Target, a PqqD family protein from Micromonospora: MTRRVDVTSAVPSVRLDARLRRVGGELIVAGPDHEKAHGREPLTLSYTAEVIFRGIDGSRSLDRISDLVAADFEIPAEEIVDDVVELIDELVHAGVVEYLS

Starting binder, a nanobody: QVQLVESGGGLVQAGGSLRLSCAASGRTDGLLRMGWFRQAQGKEREFVATIVWSSGITYYTNSVKGRFTISRDDATNTVYLQMNSLKPEDTAIYYCAALALLRNERTGELEPYKYWGQGTQVTVSS

The two are predicted to dock like this:
């Protein structure tokens, strides 16, 4: 019997010192200019990535973000959850997002 | 639009305390985080403290941990920075900042926005 692990209960939040720009209709995100965070290139978010990003409000778990995105696209959450986890991990690596506690 | 109104800065002796306030008004239903940055003369603006609006979780830069406390009043969309045990190196212009997810009037799309207050001077004399 496999019980659900807490990794999908993690709550991401967009960092206040993240840099966010809209250029030509696309949202571009980057971590702060600090030497450590600056070592990563800015990310240009696709339409789907931007929908996921808008779900990050500092209160929703990865599961809740997946439910919202899935509802928005009218698909089962199982079809989008891996994309949500992958994007959020990439945003954490880039210094844009951090997991709370 | 979100407007940020700061208050509470001033001159204080080392070891003293000040409390900064920042009230957010306008389209505040999309607030994600509020917080404080500071900029000393000749230095880059640096992060000081933030509060995650929905959960109340707080983060601080290392140099202020244990001395500064950020808090919020959800009903008035106001964030506070209680600054205790002030040191001369805390002298700076303190800026309130907010990150919000708001619907763009031209496109109809939800977009993240960052807003800044005008800044309030804190001067700590030795």
């Amino acid at each position: 019997m496999t019980r659900r692990v807490d990794v999908t209960s993690a709550v991401p939040s967009v960092r206040l010192d993240a840099r966010l720009r809209r250029v030509g209709g696309e949202l571009i995100v980057a971590g702060p200019d600090h030497e450590k965070a600056h070592g990563r290139e800015p990310l240009t978010l696709s339409y789907t990535a931007e929908v996921i990003f808008r779900g990050i409000d500092g209160s929703r778990s990865l599961d809740r973000i997946s439910d919202l995105v899935a509802a928005d696209f009218e698909i089962p959450a199982e079809e989008i959850v891996d994309d949500v986890v992958e994007l959020i991990d990439e945003l954490v690596h880039a210094g844009v997002v951090e997991y709370l506690s | 639009q979100v407007q940020l109104v700061e208050s509470g800065g001033g001159l204080v002796q080392a070891g003293g305390s000040l409390r900064l306030s920042c009230a957010a008004s306008g389209r505040t239903d999309g607030l994600l985080r509020m917080g404080w940055f500071r900029q000393a003369q000749g230095k880059e603006r640096e992060f000081v403290a933030t509060i995650v609006w929905s959960s109340g979780i707080t983060y601080y830069t290392n140099s202020v941990k244990g001395r500064f406390t950020i808090s919020r009043d959800d009903a008035t969309n106001t964030v506070y920075l209680q600054m205790n045990s002030l040191k001369p190196e805390d002298t700076a212009i303190y800026y309130c900042a907010a990150l919000a997810l708001l619907r763009n009037e031209r496109t109809g799309e939800l977009e993240p926005y960052k807003y800044w207050g005008q800044g309030t001077q804190v001067t700590v004399s030795s």

The site on the target includes strand residues Ser13, Val14, Leu20, Arg22 and Glu98, loop residues Leu16, Asp57 and Leu100, and helical Phe53 and Arg54. Numbering is sequential along each chain, with no antibody scheme. Every structure and outcome here is predicted by a model, and none is measured. Each round mutates the binder's best design so far, called the reference.

## Round 1

Problem: How does R33V/S54N/L110P, one mutation in each CDR, compare with the starting design?

Solution: The modelled interface improves greatly, making this the reference. Val33 keeps arginine's packing on target Leu16 but loses its hydrogen bonds and its salt bridge to target Glu98. Position 54 moves its hydrogen bond from the target's Gly58 backbone to that of Asp57. Pro110 packs on target Arg54 in place of a backbone hydrogen bond. Proline may stiffen CDR3, but these contacts do not clearly explain the gain.

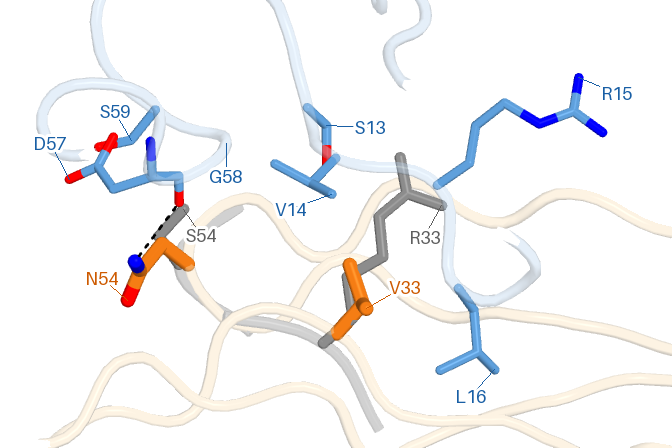
R33V and S54N near target Leu16, Asp57 and Gly58, with old side chains gray, new ones orange and target residues blue. Throughout, dashed lines are the polar contacts of just the one model drawn; only those that persist from model to model count as bonds in the text.

## Round 2

Problem: What does S55D/Y59N do in CDR2?

Solution: The design is far inferior by the score. Asp55 loses serine's hydrogen bond to the target's Gly58 backbone. Tyr59 lay against target Glu98 and Leu100, whereas the shorter asparagine only grazes Glu98.

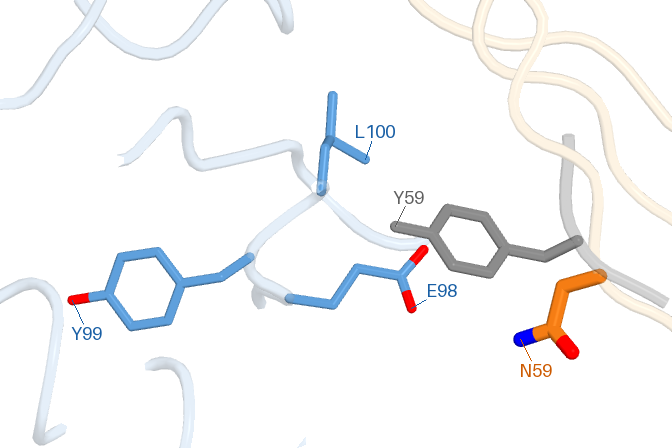
Y59N beside target Glu98 and Leu100.

## Round 3

Problem: How does L32F/T50S/P112R, spanning the three CDRs, fare?

Solution: The modelled interface deteriorates sharply, and no reliable pose emerges. In the reference, Leu32 rests on target Asp57, Thr50 on Leu16, and Pro112 on Leu20, Leu27 and Phe53. A charged arginine may suit that last, hydrophobic patch poorly.

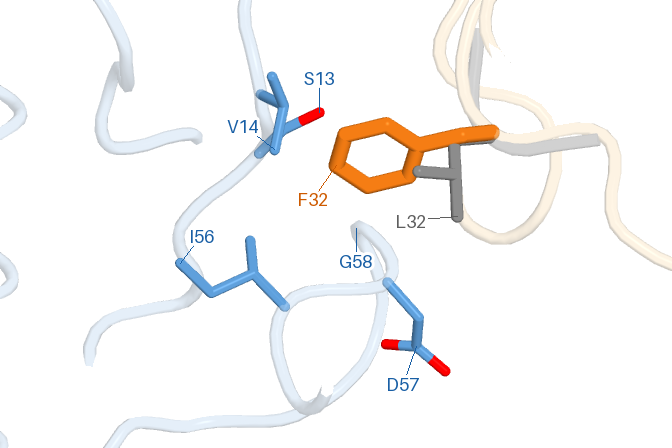
L32F overlaid on the reference pose near target Asp57.

## Round 4

Problem: What follows from V33E/N54S, in CDR1 and CDR2?

Solution: The result is much inferior by the score. Glu33 adds a hydrogen bond to the target's Leu16 backbone, while Ser54 loses the one to Asp57. The pose shifts, and the binder's Leu101, Glu109 and Pro110 lose their contacts with target Arg54. Repulsion between Glu33 and target Glu98 might contribute.

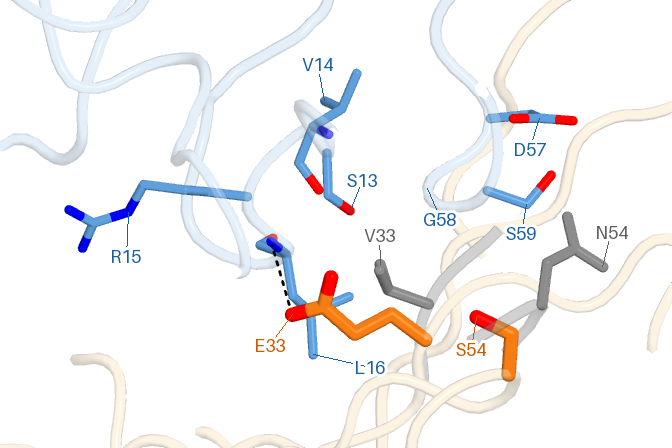
V33E and N54S near target Leu16, Asp57 and Gly58.

## Round 5

Problem: What happens with G35H/E111D, in CDR1 and CDR3?

Solution: The modelled interface deteriorates severely, leaving the pose uncertain. Gly35 only brushes target Leu16, and there may be no room for a ring. Glu111 forms a salt bridge with target Arg22, which the shorter aspartate might struggle to reach.

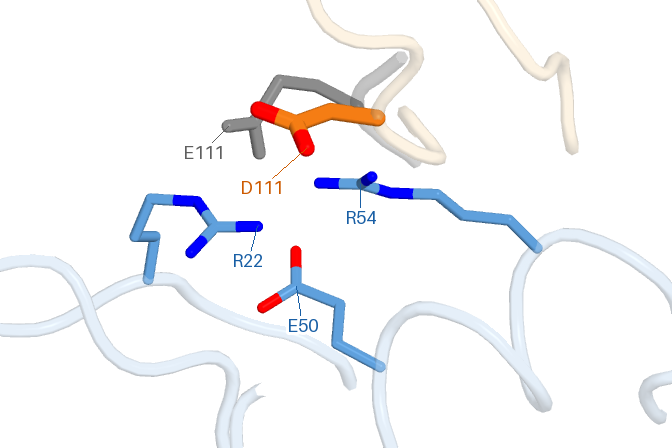
E111D overlaid on the reference pose near target Arg22 and Glu50.

## Round 6

Problem: How does S55N/L99G, in CDR2 and CDR3, compare?

Solution: It is far inferior by the score and cannot be docked with confidence. The reference's Ser55 hydrogen-bonds to the target's Gly58 backbone, and Leu99 packs on target Val14. Glycine removes that hydrophobic side chain and may loosen the loop.

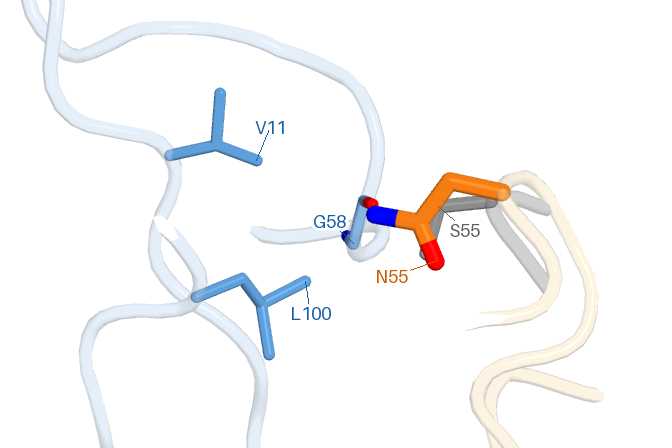
S55N overlaid on the reference pose near target Gly58 and Leu100.

## Round 7

Problem: What is the effect of Y59R alone, in CDR2?

Solution: The modelled interface improves, and the mutation is carried forward. Tyrosine's packing on target Glu98 and Leu100 gives way to a salt bridge with Glu98. That acid lost its partner when the binder's Arg33 became valine, so restoring a charge pair probably explains the gain.

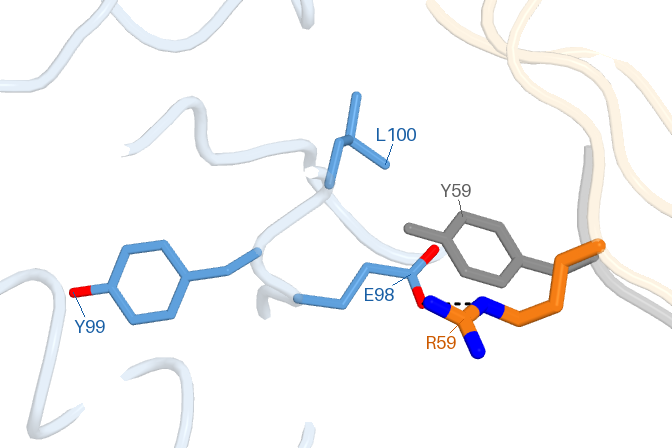
Y59R beside target Glu98 and Leu100.

## Round 8

Problem: How does G35P/L99M/E109Y, in CDR1 and CDR3, perform?

Solution: The modelled interface deteriorates greatly, with no dependable pose. Tyrosine cannot reproduce Glu109's salt bridge to target Arg54, and methionine may fit target Val14 less well than Leu99 does. Proline could also distort the backbone at position 35.

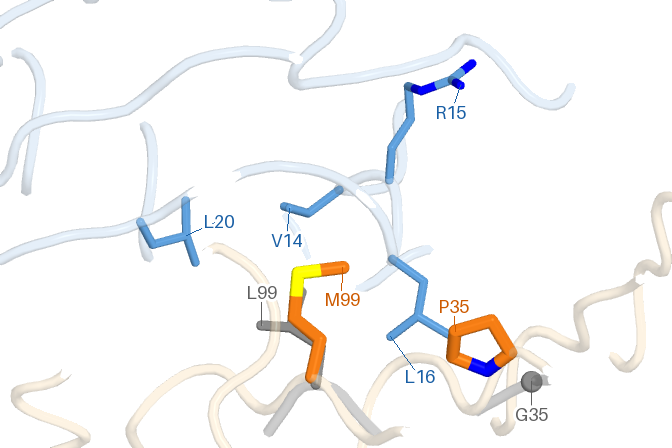
L99M and G35P overlaid on the reference pose near target Val14 and Leu16.

## Round 9

Problem: What comes of V33H/I57R/R106S, one mutation per CDR?

Solution: By the score, it is greatly inferior. His33 trades packing on target Leu16 for hydrogen bonds to Ser13 and the Val14 backbone. Arg57 keeps isoleucine's packing on target Leu100 and bonds to its backbone, while position 106 makes no lasting contact either way. The binder's Leu101 and Pro110 come off target Arg54, which may outweigh the added bonds.

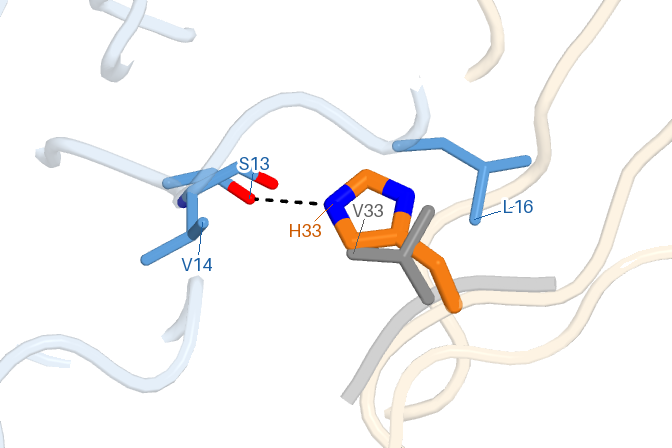
V33H near target Ser13, Val14 and Leu16.

## Round 10

Problem: What does A97S/P112Y do in CDR3?

Solution: The design is superior by the score and becomes the reference. Ser97 touches target Leu16 as alanine did. Tyr112 covers target Leu20, Leu27 and Phe53 like proline, but also packs on Arg54 and hydrogen-bonds to the Phe53 and Arg54 backbone. The binder's Glu109 loses its salt bridge. Tyrosine is the likelier source of the gain, though it is not tested alone.

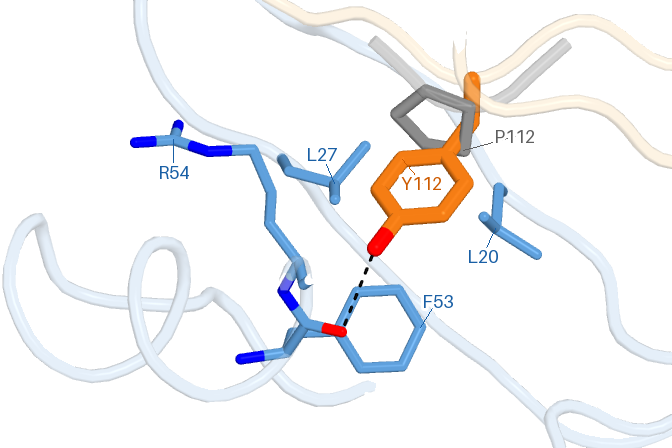
P112Y among target Leu20, Leu27, Phe53 and Arg54.

## Round 11

Problem: How does L32I/L101Q/E111Q, in CDR1 and CDR3, fare?

Solution: The modelled interface deteriorates markedly. Ile32 still rests on target Asp57, and Gln101 swaps packing on target Arg54 for a hydrogen bond to its backbone. Gln111 loses the salt bridge to target Arg22. Elsewhere in the binder, Glu109 regains its bridge, but Arg59 nears the like-charged target Arg15, and Tyr112 shifts from target Leu27 toward Val14.

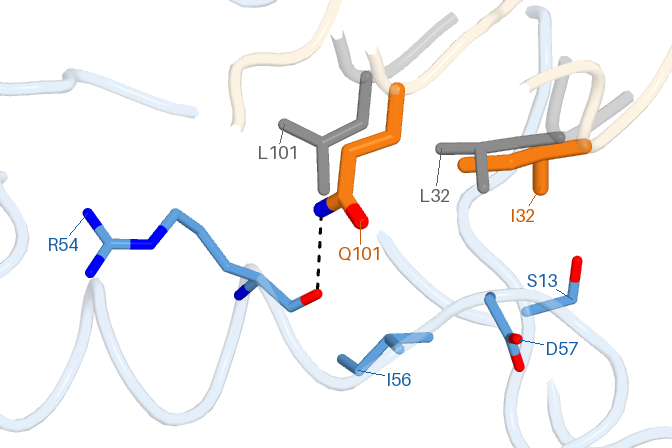
L32I and L101Q near target Arg54 and Asp57.

## Round 12

Problem: What about E111Q by itself?

Solution: It is inferior by the score. Glutamine has nearly glutamate's shape without its charge, and both the salt bridge and the packing on target Arg22 disappear. A new backbone hydrogen bond from the binder's Pro110 to target Arg54 does not compensate. The charge seems to matter, and the larger drop in round 11 probably involves the other mutations too.

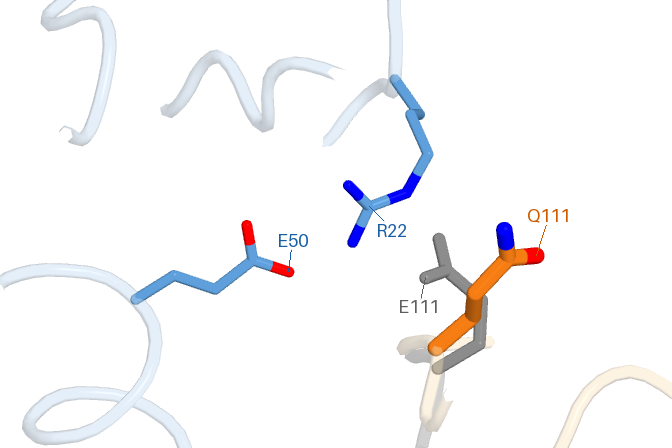
E111Q beside target Arg22 and Glu50.

## Round 13

Problem: What results from M34L/G35Q/Y112W, in CDR1 and CDR3?

Solution: The modelled interface deteriorates steeply, and the binder's placement is unresolved. Met34 and Gly35 only skim target Leu16, so replacing them may disturb the nanobody itself. Tryptophan is bulkier than Tyr112 and lacks its hydroxyl, so it may fit poorly beside target Phe53.

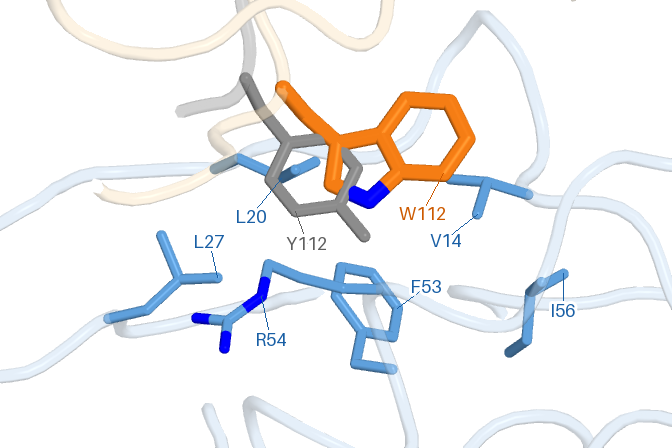
Y112W overlaid on the reference pose near target Leu20, Phe53 and Arg54.

## Round 14

Problem: How does V33H/I57R/Y112P, across all three CDRs, compare?

Solution: It is far inferior by the score. His33 bonds to target Ser13 and Val14 while staying on Leu16, and Arg57 packs on target Leu100. Pro112 retains target Leu20 and Leu27 but loses Phe53 and Arg54. That loss may contribute, though V33H/I57R also appears in the poorly scoring round 9.

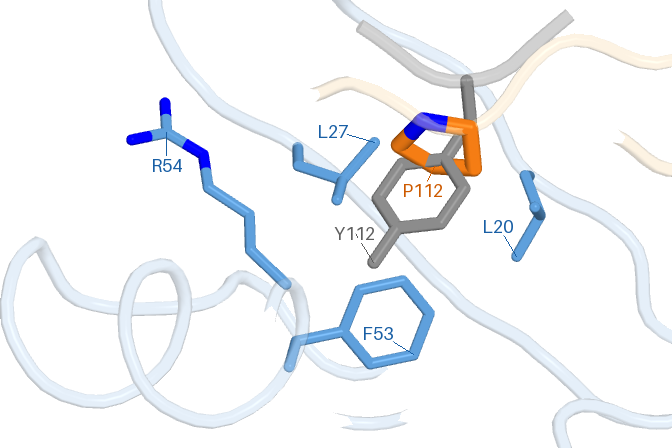
Y112P among target Leu20, Leu27, Phe53 and Arg54.

## Round 15

Problem: What follows from L32R/N54F/Y112H, again one per CDR?

Solution: The modelled interface deteriorates heavily, and no trustworthy pose remains. Leu32 and Asn54 both meet target Asp57 in the reference, and a phenylalanine side chain cannot hydrogen-bond as asparagine's can. The smaller, more polar His112 may cover the target's hydrophobic patch less well than tyrosine.

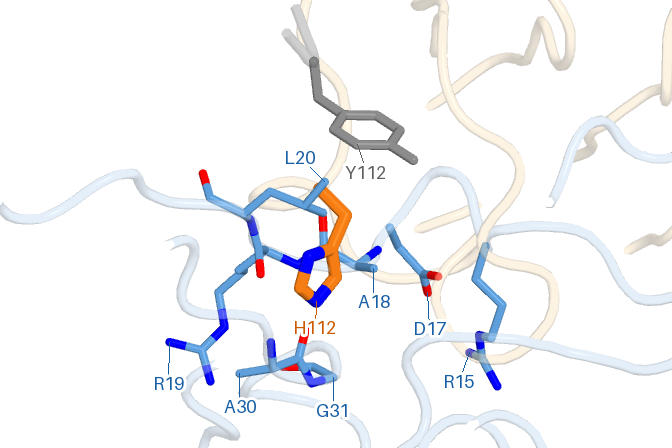
Y112H overlaid on the reference pose, with target Asp17, Ala18 and Leu20.

## Round 16

Problem: How does G35L/P110Y/Y112F, in CDR1 and CDR3, perform?

Solution: The score places it far below the reference, with its pose in doubt. Pro110, which rests on target Arg54, gives way to a bulky ring, and position 112 loses its hydroxyl. Since every variant replacing Gly35 lacks a reliable pose, the hydroxyl's importance cannot be judged here.

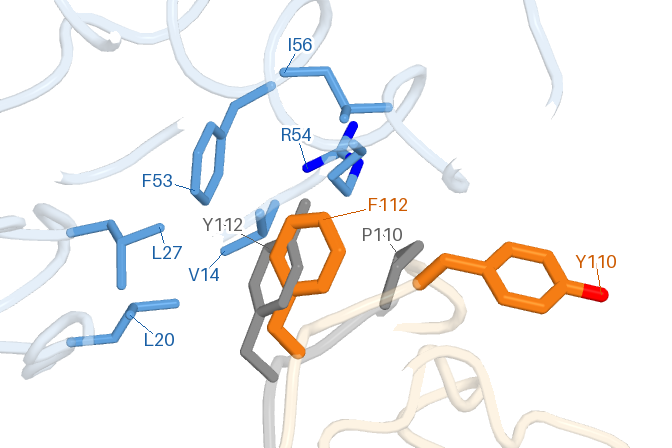
Y112F and P110Y overlaid on the reference pose near target Phe53 and Arg54.

## Round 17

Problem: What does V33F/V52S/S55T do in CDR1 and CDR2?

Solution: The modelled interface deteriorates greatly. Phe33 lies on target Ser13 instead of Leu16, Ser52 gives up valine's packing on target Gly58 and Leu100, and position 55 remains peripheral. The binder's Phe47 and Arg59 gain contacts with target Asp17, but Arg59 also nears Arg15, and Tyr112 loses target Leu27 and its bond to Arg54. Lost hydrophobic packing is a plausible cause.

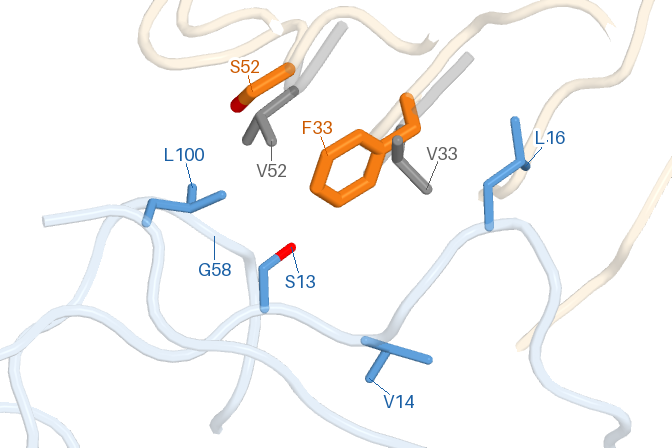
V33F and V52S near target Ser13, Leu16 and Leu100.

## Round 18

Problem: What happens with L32T/V33R/R59Y, in CDR1 and CDR2?

Solution: The modelled interface improves, and all three mutations are kept. Thr32 stays on target Asp57. Arg33 hydrogen-bonds to target Ser13 and the Val14 backbone, packs along Val14, Arg15 and Leu16, and takes over the Glu98 salt bridge. Tyr59 again covers target Leu100. The binder's Asn54 loses its hydrogen bond, while Phe47, Leu99 and Leu101 gain packing. Arg33's return suggests that its removal was not what helped in round 1.

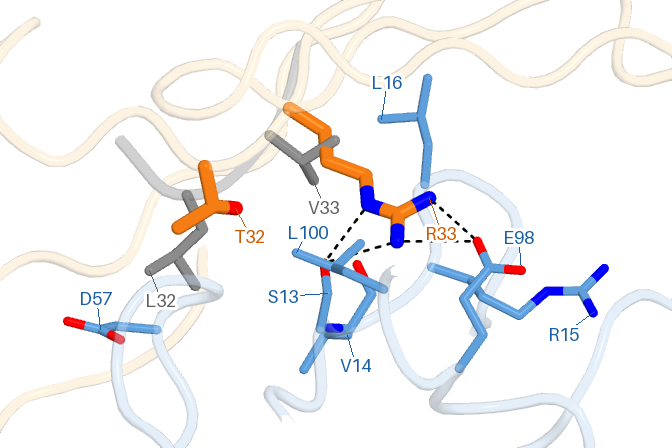
V33R and L32T near target Ser13, Val14, Asp57 and Glu98.

## The final design

The round 18 design is the best overall, far superior to the start by the score, with a confidently predicted interface. It carries L32T/S54N/A97S/L110P/P112Y.

Final sequence: QVQLVESGGGLVQAGGSLRLSCAASGRTDGLTRMGWFRQAQGKEREFVATIVWNSGITYYTNSVKGRFTISRDDATNTVYLQMNSLKPEDTAIYYCSALALLRNERTGEPEYYKYWGQGTQVTVSS

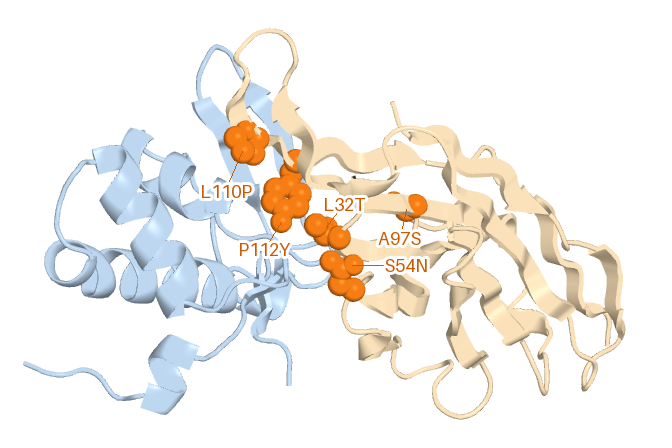
The final complex, with the target pale blue, the binder pale orange and side chains that differ from the start as orange spheres.

## What this target wants

The predictions favor complementary charges, with the best evidence coming from the two single mutations. Target Arg22 prefers glutamate at binder position 111, and target Glu98 prefers an arginine partner, from position 59 or, in the final design, 33. The binder's Glu109 pairs with target Arg54, although one improvement comes without that bridge.

They also favor covering the target's hydrophobic residues. Tyr112 lies on target Val14, Leu20 and Phe53 and bonds to nearby backbone, with Pro110 resting on Arg54. The binder's Leu99, Phe37, Phe47 and Thr50 surround target Leu16, while Val52, Ile57 and Tyr59 cover target Leu100.

The predictions disfavor removing the charge at binder position 111. More tentatively, since these mutations come only in combination, they argue against replacing Gly35, Leu99 or Tyr112, putting an acid or a ring at 33, and using small polar residues at 52 or 59.